Interviewer: The target is an oxidoreductase from the Terrabacteria group, possibly just one domain of it.

Target sequence: METHPAKAPGLVAVEALRSGDPVVDVNGGGQRYTVLEAKDLGEGCVVLELESKAHDELRVIEMTFPAGYQMEVSPRRLL

Starting minibinder: SMNADIKARPDPNDPNYAIVEIEFPDEGIPLNERVPREDAEEVVAALRRQVEAQDPEDGELRLIIPVGPGVSVTVKLRLAKKKKG

Here is the predicted structure of the unmutated complex.
């Protein structure tokens, strides 16, 4: 009998993200972002406006992802 | 123009992919995206040309990162105007 390990942190497709969601770019240096705005452009593209807080600097970056691209949402500290 | 360090490293979880790393030291935001391993060198070169071809006086840089067949991630980096020596 196999016990399930703790589930992975909440991986969420970008089209399901909402303003205010805290995300981690698991394909980047683990940078945390807050989603400021998410727009589904249709045709499989989602535009995210992301806020980063690195060393007291607030930076806004806009990225367009294919639908289905996953980010880690930090709903809570795992554990 | 904008200072960017662009390189690729193997994806430790999948040898068929590479992680293309784009660092903007003056901006403090690293960007990483996974691409097919066989495309990695071409993607790095293309991103370098994209950075070099743009002279964002108002601090907006556009990058197109091919992450799969017919699929790209587009980044718009909106920068506060900075005076750097």
């Amino acid at each position: 009998m196999e016990t399930h390990p703790a589930k992975a942190p909440g991986l969420v497709a970008v089209e399901a993200l909402r303003s205010g969601d805290p995300v981690v770019d698991v394909n980047g240096g683990g940078q945390r972002y807050t989603v400021l705005e998410a727009k589904d452009l249709g045709e499989g593209c989602v535009v995210l406006e992301l806020e980063s807080k690195a060393h007291d600097e607030l930076r806004v970056i806009e990225m367009t992802f294919p639908a289905g691209y996953q980010m880690e949402v930090s709903p809570r500290r795992l554990l | 123009s904008m200072n960017a360090d662009i390189k690729a490293r193997p994806d430790p979880n999948d040898p068929n992919y590479a992680i293309v790393e784009i660092e903007f030291p003056d901006e403090g935001i690293p960007l990483n995206e996974r691409v097919p391993r066989e495309d990695a060198e071409e993607v790095v070169a293309a991103l370098r040309r994209q950075v070099e071809a743009q002279d964002p006086e108002d601090g907006e840089l556009r990058l197109i990162i091919p992450v799969g067949p017919g699929v790209s991630v587009t980044v718009k980096l909106r920068l506060a105007k900075k005076k750097k020596g």

All structures and outcomes here are computed predictions, so experiments might show something different.

How do the binder mutations valine 73 to leucine, lysine 76 to serine and arginine 78 to threonine affect affinity?

Designer: Predicted affinity decreases, and the starting sequence remains the parent. There, Val73 rests against target Phe65, Lys76 forms a salt bridge with target Glu62, and Arg78 with target Glu49 and Glu62. The variant has no reliable pose, so lost charge pairing is only a plausible cause.

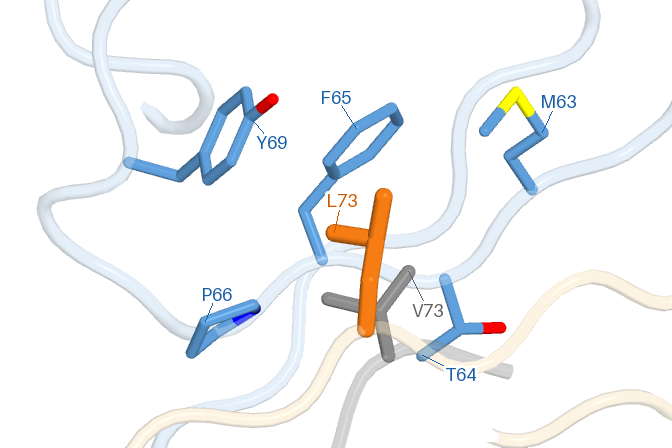
Valine 73 to leucine near target Phe65, with the old side chain gray, the new one orange and target residues blue. Here and below, any dashes link polar atoms that lie close in one sampled model; a bond that most other predictions lack is treated as absent in the text.

Interviewer: Would asparagine 32 to threonine with threonine 74 to methionine make it bind any differently?

Designer: Essentially no differently, by prediction, so the parent sequence stays. Position 32 trades packing on target Gly28 for a hydrogen bond to its backbone. Met74 keeps the backbone pairing with target Thr64, which needs no particular side chain.

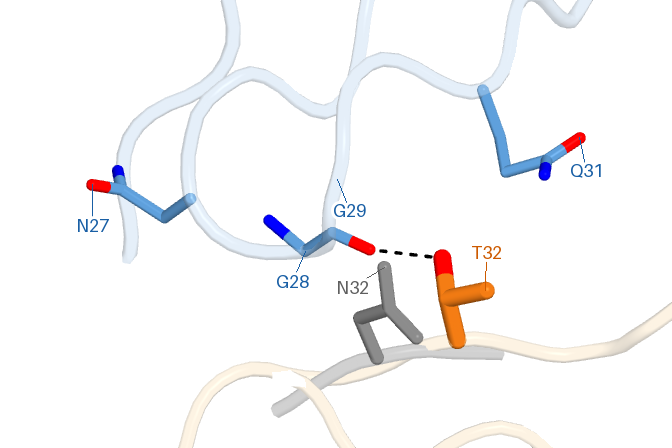
Asparagine 32 to threonine beside target Gly28 and Gly29.

Interviewer: Do isoleucine 29 to threonine, asparagine 32 to leucine and lysine 76 to serine leave binding intact?

Designer: No, they are predicted to impair it and are dropped. No trustworthy pose emerges. Shorter, polar side chains may sacrifice Ile29's packing on target Arg59 and Lys76's salt bridge.

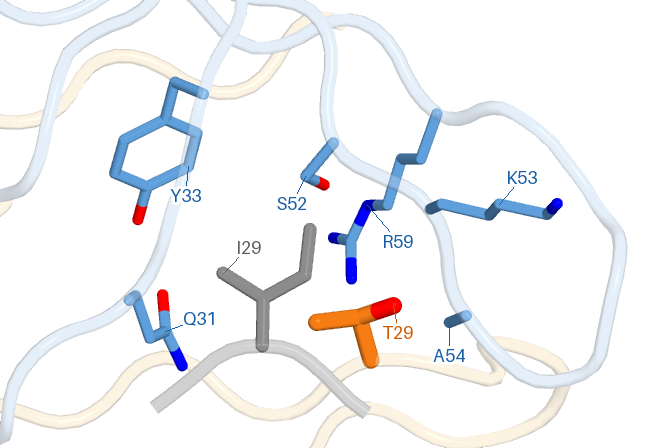
Isoleucine 29 to threonine near target Ala54 and Arg59.

Interviewer: Would threonine 74 to isoleucine and leucine 79 to asparagine hurt how it sticks?

Designer: Likely no real effect, according to the prediction, and the parent sequence stands. Ile74 adds packing to the backbone pairing with target Thr64. Neither residue at 79 makes lasting contact.

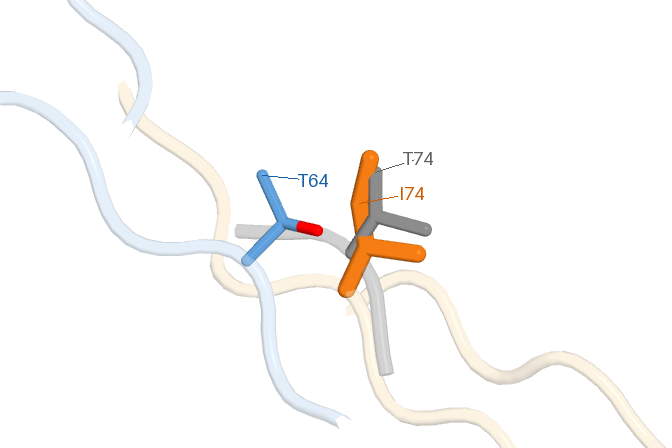
Threonine 74 to isoleucine beside target Thr64.

Interviewer: Is the variant with asparagine 32 to leucine, glutamate 33 to glutamine and valine 67 to isoleucine a better binder?

Designer: Yes, predicted far better, and it becomes the parent sequence. Glu33 sat near target Asp25, acid against acid. Neutral Gln33 presumably relieves that repulsion, while keeping the hydrogen bond to target Tyr69 and bonding to the backbone of target Asn27 and Gly28. Leu32 shifts the packing to target Gly29 and Gln31, and Ile67 newly reaches target Tyr69. Their individual contributions can't be separated.

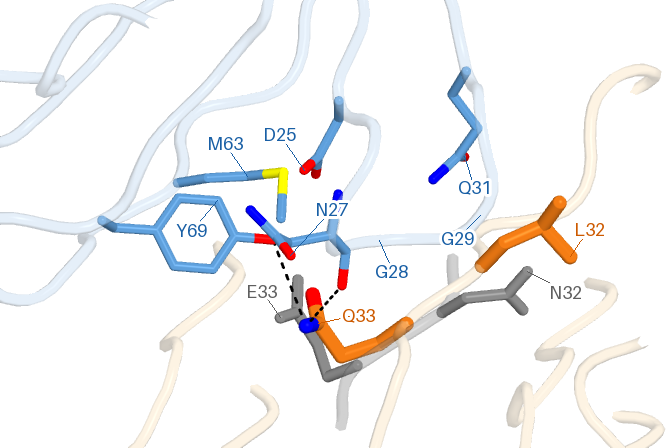
Glutamate 33 to glutamine and asparagine 32 to leucine near target Asp25, Asn27, Gly29 and Tyr69.

Interviewer: What is the effect of leucine 31 to isoleucine with threonine 74 to isoleucine?

Designer: Predicted affinity increases, and both carry forward. Ile74 again adds packing on target Thr64, while position 31 goes from brushing target Gln31 and Tyr33 to no steady contact. Ile74 also appeared in a neutral variant, so it can't simply take the credit.

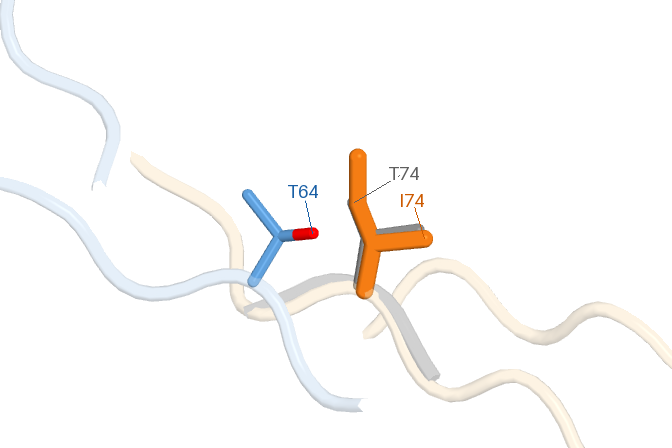
Threonine 74 to isoleucine next to target Thr64.

Interviewer: Would glycine 28 to proline, isoleucine 29 to leucine and valine 71 to alanine change binding?

Designer: Yes, it is predicted to bind more strongly, making this the parent sequence. Gly28 had no steady contact, whereas Pro28 lies against target Ala54, His55 and Arg59, and may stiffen the binder's loop. Leu29 keeps target Ser52, Ala54 and Arg59 and adds Ile61. Ala71 gives up most contact with target Pro66, apparently an affordable loss.

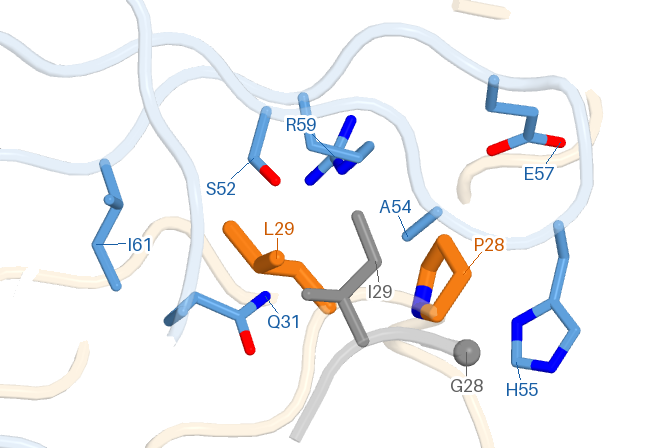
Isoleucine 29 to leucine and glycine 28 to proline near target Ala54, His55, Arg59 and Ile61.

Interviewer: Does binding survive leucine 29 to valine and glutamine 33 to lysine?

Designer: It is predicted to weaken, so neither is kept. Lys33 gains a salt bridge with target Asp25 but loses the hydrogen bonds to target Asn27 and Tyr69. The shorter Val29 retains only target Ala54. The new charge pair seems unable to repay those losses.

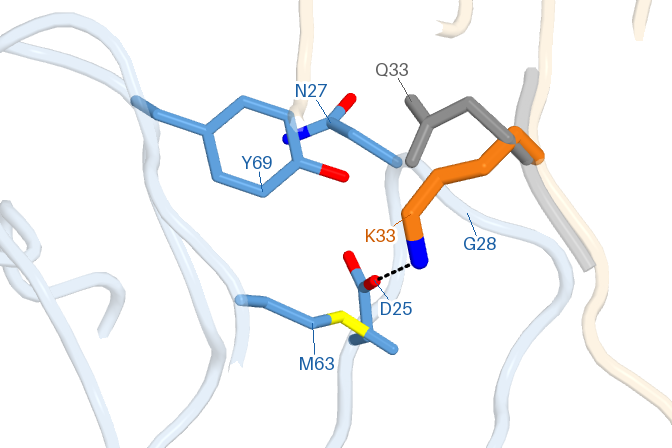
Glutamine 33 to lysine near target Asp25, Asn27 and Tyr69.

Interviewer: Would glutamate 27 to leucine and valine 75 to phenylalanine hurt?

Designer: Yes, they're predicted to hurt badly and are discarded. Leu27 cannot replace Glu27's salt bridge with target Arg59. Phe75 contacts target Ile61 and Met63 as valine did, but its bulk may displace the nearby binder loop, where Pro28 and Leu29 lose contacts.

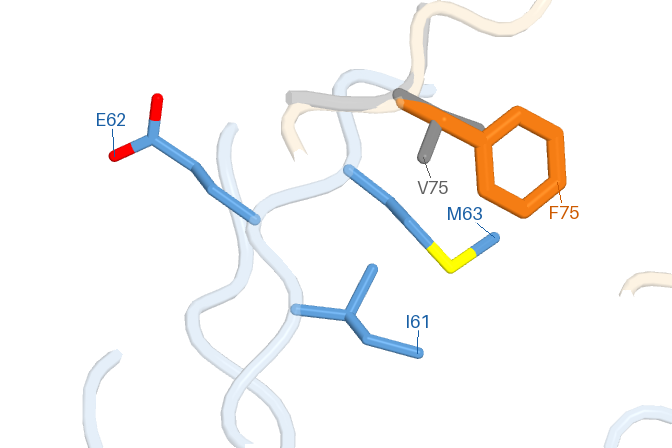
Valine 75 to phenylalanine near target Ile61 and Met63.

Interviewer: Is glutamine 33 to tyrosine with isoleucine 67 to alanine an improvement?

Designer: No, predicted far worse, so the parent sequence holds. With no dependable pose, I can only infer that tyrosine disrupts Gln33's hydrogen bonds, or that alanine is too small to cover target Pro66 and Tyr69 as Ile67 does.

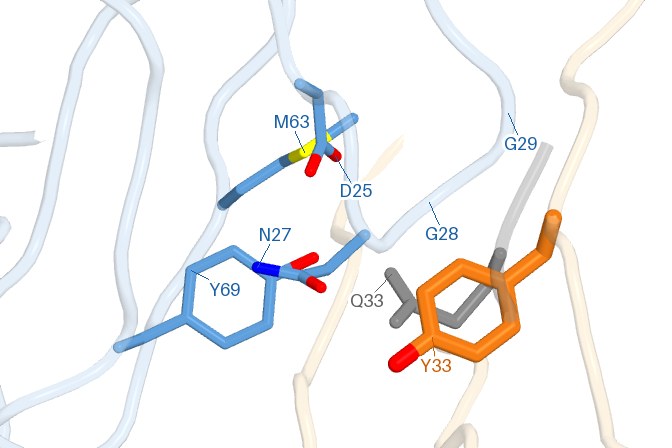
Glutamine 33 to tyrosine near target Asn27 and Tyr69.

Interviewer: How does affinity respond to leucine 32 to isoleucine and isoleucine 74 to leucine?

Designer: It is predicted to increase, and this is the new parent sequence. Leu32 by now only grazes the target, while Ile32 settles against target Gly28 and Gly29. Glycines leave their backbone exposed, which may suit a side chain that branches early. Leu74 preserves the contacts with target Thr64, though it could also contribute.

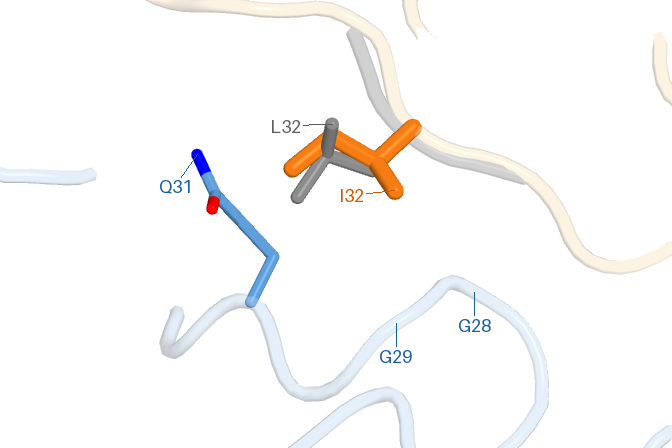
Leucine 32 to isoleucine near target Gly28, Gly29 and Gln31.

Interviewer: Would proline 28 to tyrosine, lysine 76 to histidine and arginine 78 to tryptophan alter binding?

Designer: Yes, it is predicted to bind much more weakly, and none is retained. Tyr28 keeps only target Arg59. His76 holds the backbone pairing with target Glu62 but loses the salt bridge, and Glu27 loses its own with target Arg59. Trp78's new packing on target Ile61 and Glu62 apparently can't compensate.

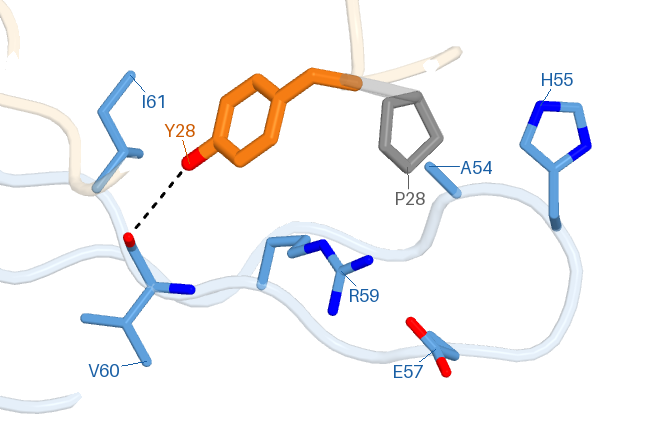
Proline 28 to tyrosine near target Ala54, His55 and Arg59.

Interviewer: Do isoleucine 32 to aspartate, leucine 74 to threonine and alanine 80 to proline preserve binding?

Designer: No, the predicted impairment is large, so they are set aside. Asp32 merely skims the target's glycines, Thr74 loses the packing on target Thr64, and position 80 loses a faint touch on target Arg59. Reduced nonpolar contact is a plausible cause.

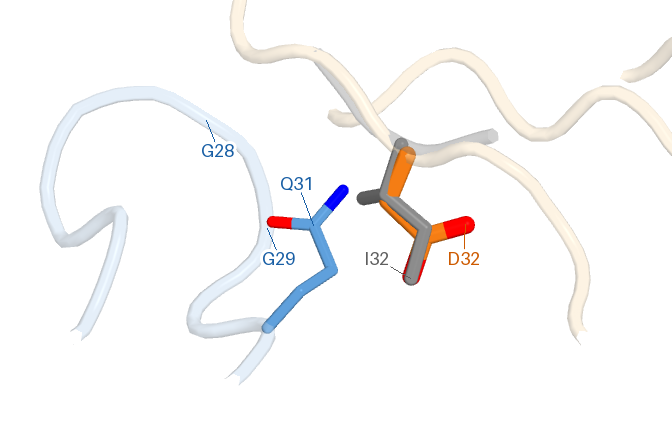
Isoleucine 32 to aspartate near target Gly28 and Gly29.

Interviewer: Would proline 28 to glycine and leucine 29 to isoleucine do harm?

Designer: Yes, they're predicted to hurt, and the parent sequence stays. Gly28 keeps just a light touch on target Ala54, which Ile29 no longer packs against. Restoring these starting residues supports the pair's role in the earlier gain.

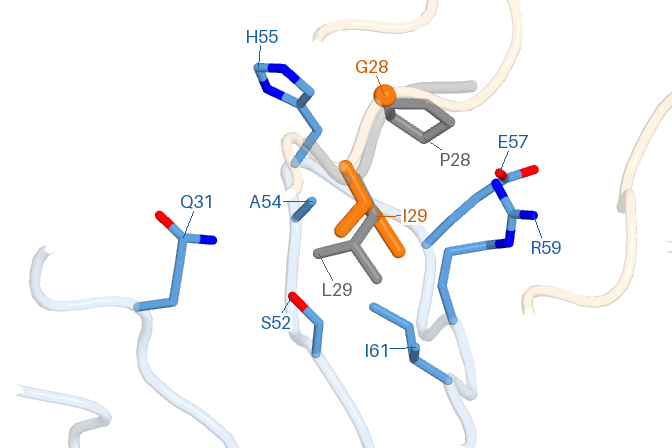
Leucine 29 to isoleucine and proline 28 to glycine near target Ala54, Arg59 and Ile61.

Interviewer: Is the variant with leucine 29 to valine, arginine 34 to alanine and alanine 71 to isoleucine better?

Designer: No, predicted far worse, and it is dropped. Val29 falls short of target Ile61. Ala34 loses Arg34's packing and backbone pairing with target Asn27, and Gln33's bond there goes too. Ile71 restores packing on target Pro66, seemingly too little in return.

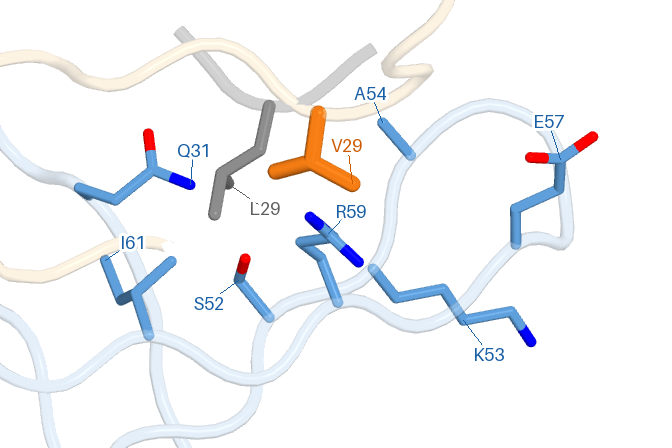
Leucine 29 to valine near target Ala54, Arg59 and Ile61.

Interviewer: What do proline 28 to glycine, isoleucine 32 to leucine and leucine 74 to threonine do to affinity?

Designer: Predicted affinity falls sharply, so the parent sequence remains. Gly28 scarcely meets the patch proline covered, Leu32 shifts from target Gly28 toward Gln31, and Thr74 keeps only its backbone pairing. The losses probably add up.

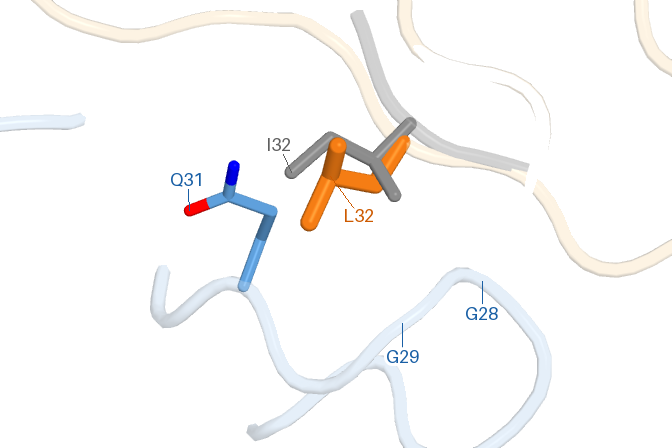
Isoleucine 32 to leucine near target Gly28, Gly29 and Gln31.

Interviewer: Would it bind differently with proline 28 to arginine and leucine 29 to isoleucine?

Designer: Yes, more weakly by prediction, and neither is adopted. Arg28 only brushes proline's patch and target Glu57, forming no salt bridge. Ile29 gains target Ser52 and Lys53 but loses Ile61. A long, flexible side chain seems a poor substitute for proline's compact ring.

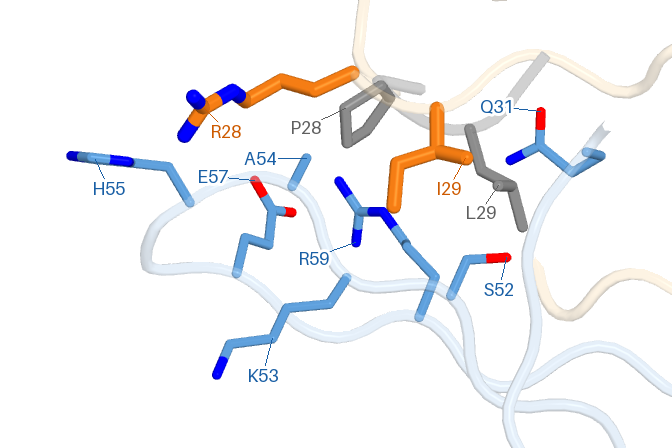
Leucine 29 to isoleucine and proline 28 to arginine near target Ala54, Glu57 and Arg59.

Interviewer: Is binding intact after isoleucine 32 to glutamine and valine 73 to asparagine?

Designer: No, it is predicted to suffer greatly, so both are discarded. Gln32 makes only glancing contact with the target's glycine loop, and Gln33 loses its bond to target Tyr69. Asn73 still meets target Phe65, but an amide probably suits that ring less than valine does.

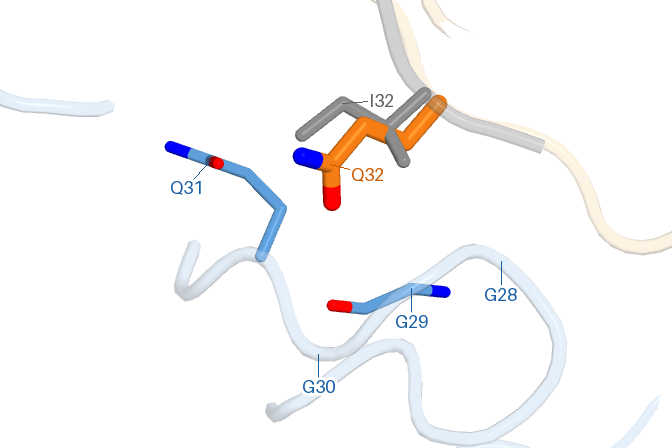
Isoleucine 32 to glutamine near target Gly28, Gly29, Gly30 and Gln31.

Interviewer: Would proline 30 to alanine and arginine 78 to phenylalanine hurt?

Designer: Yes, they're predicted to hurt and aren't kept. Position 30 loses a slight touch on target Gln31, and position 78 its backbone hydrogen bond to target Arg59. Removing proline might also loosen the binder's loop.

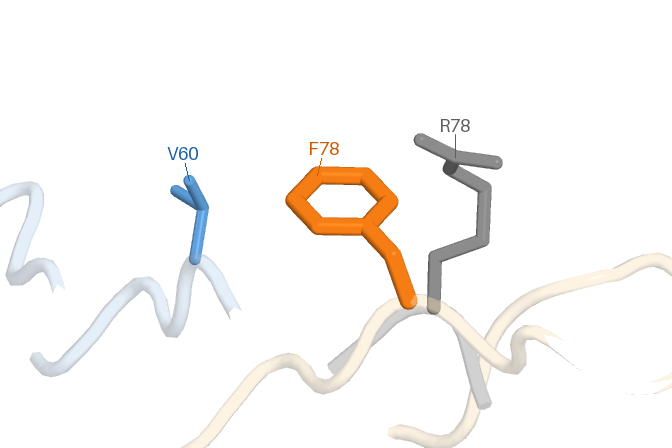
Arginine 78 to phenylalanine near target Val60.

Interviewer: Which design is best overall?

Designer: The parent sequence that introduced Ile32 and Leu74. It is predicted to bind far better than the start, with a confidently modelled interface.

Final sequence: SMNADIKARPDPNDPNYAIVEIEFPDEPLPIIQRVPREDAEEVVAALRRQVEAQDPEDGELRLIIPIGPGASVLVKLRLAKKKKG

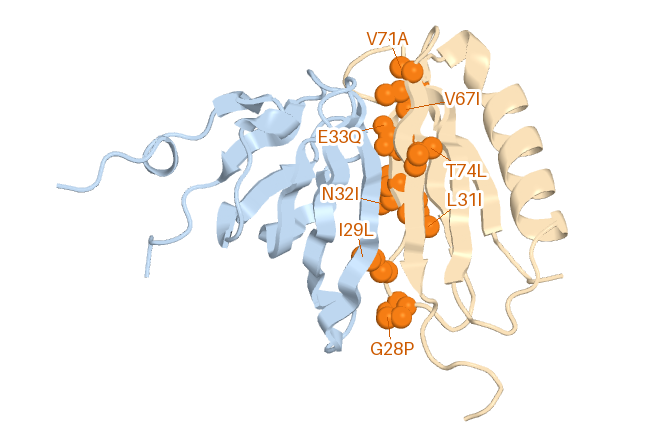
The final complex, with the target pale blue, the binder pale orange and side chains that differ from the start as orange spheres.

Interviewer: What does this target want from a binder?

Designer: The predictions favor a binder strand paired with target Glu62 and Thr64. It carries moderately sized nonpolar side chains at 73, 74, 75 and 77, against target Phe65, Thr64, Met63 and Ile61, with Lys76 meeting the glutamate and Arg78 retained.

In the binder's loop, they favor acidic Glu27 facing target Arg59, compact Pro28 on target Ala54 and His55, and Leu29 reaching target Ile61. Around the target's glycine loop and Tyr69, they favor branched Ile32, neutral, hydrogen-bonding Gln33, Arg34 against target Asn27, and nonpolar Ile67.

Most mutations came in groups, so the cautions are inferences: avoid an acid near target Asp25, aspartate or glutamine at 32, shortening 29 or 67, aromatic bulk at 28, 33, 75 or 78, and giving up the salt bridges to target Arg59 and Glu62.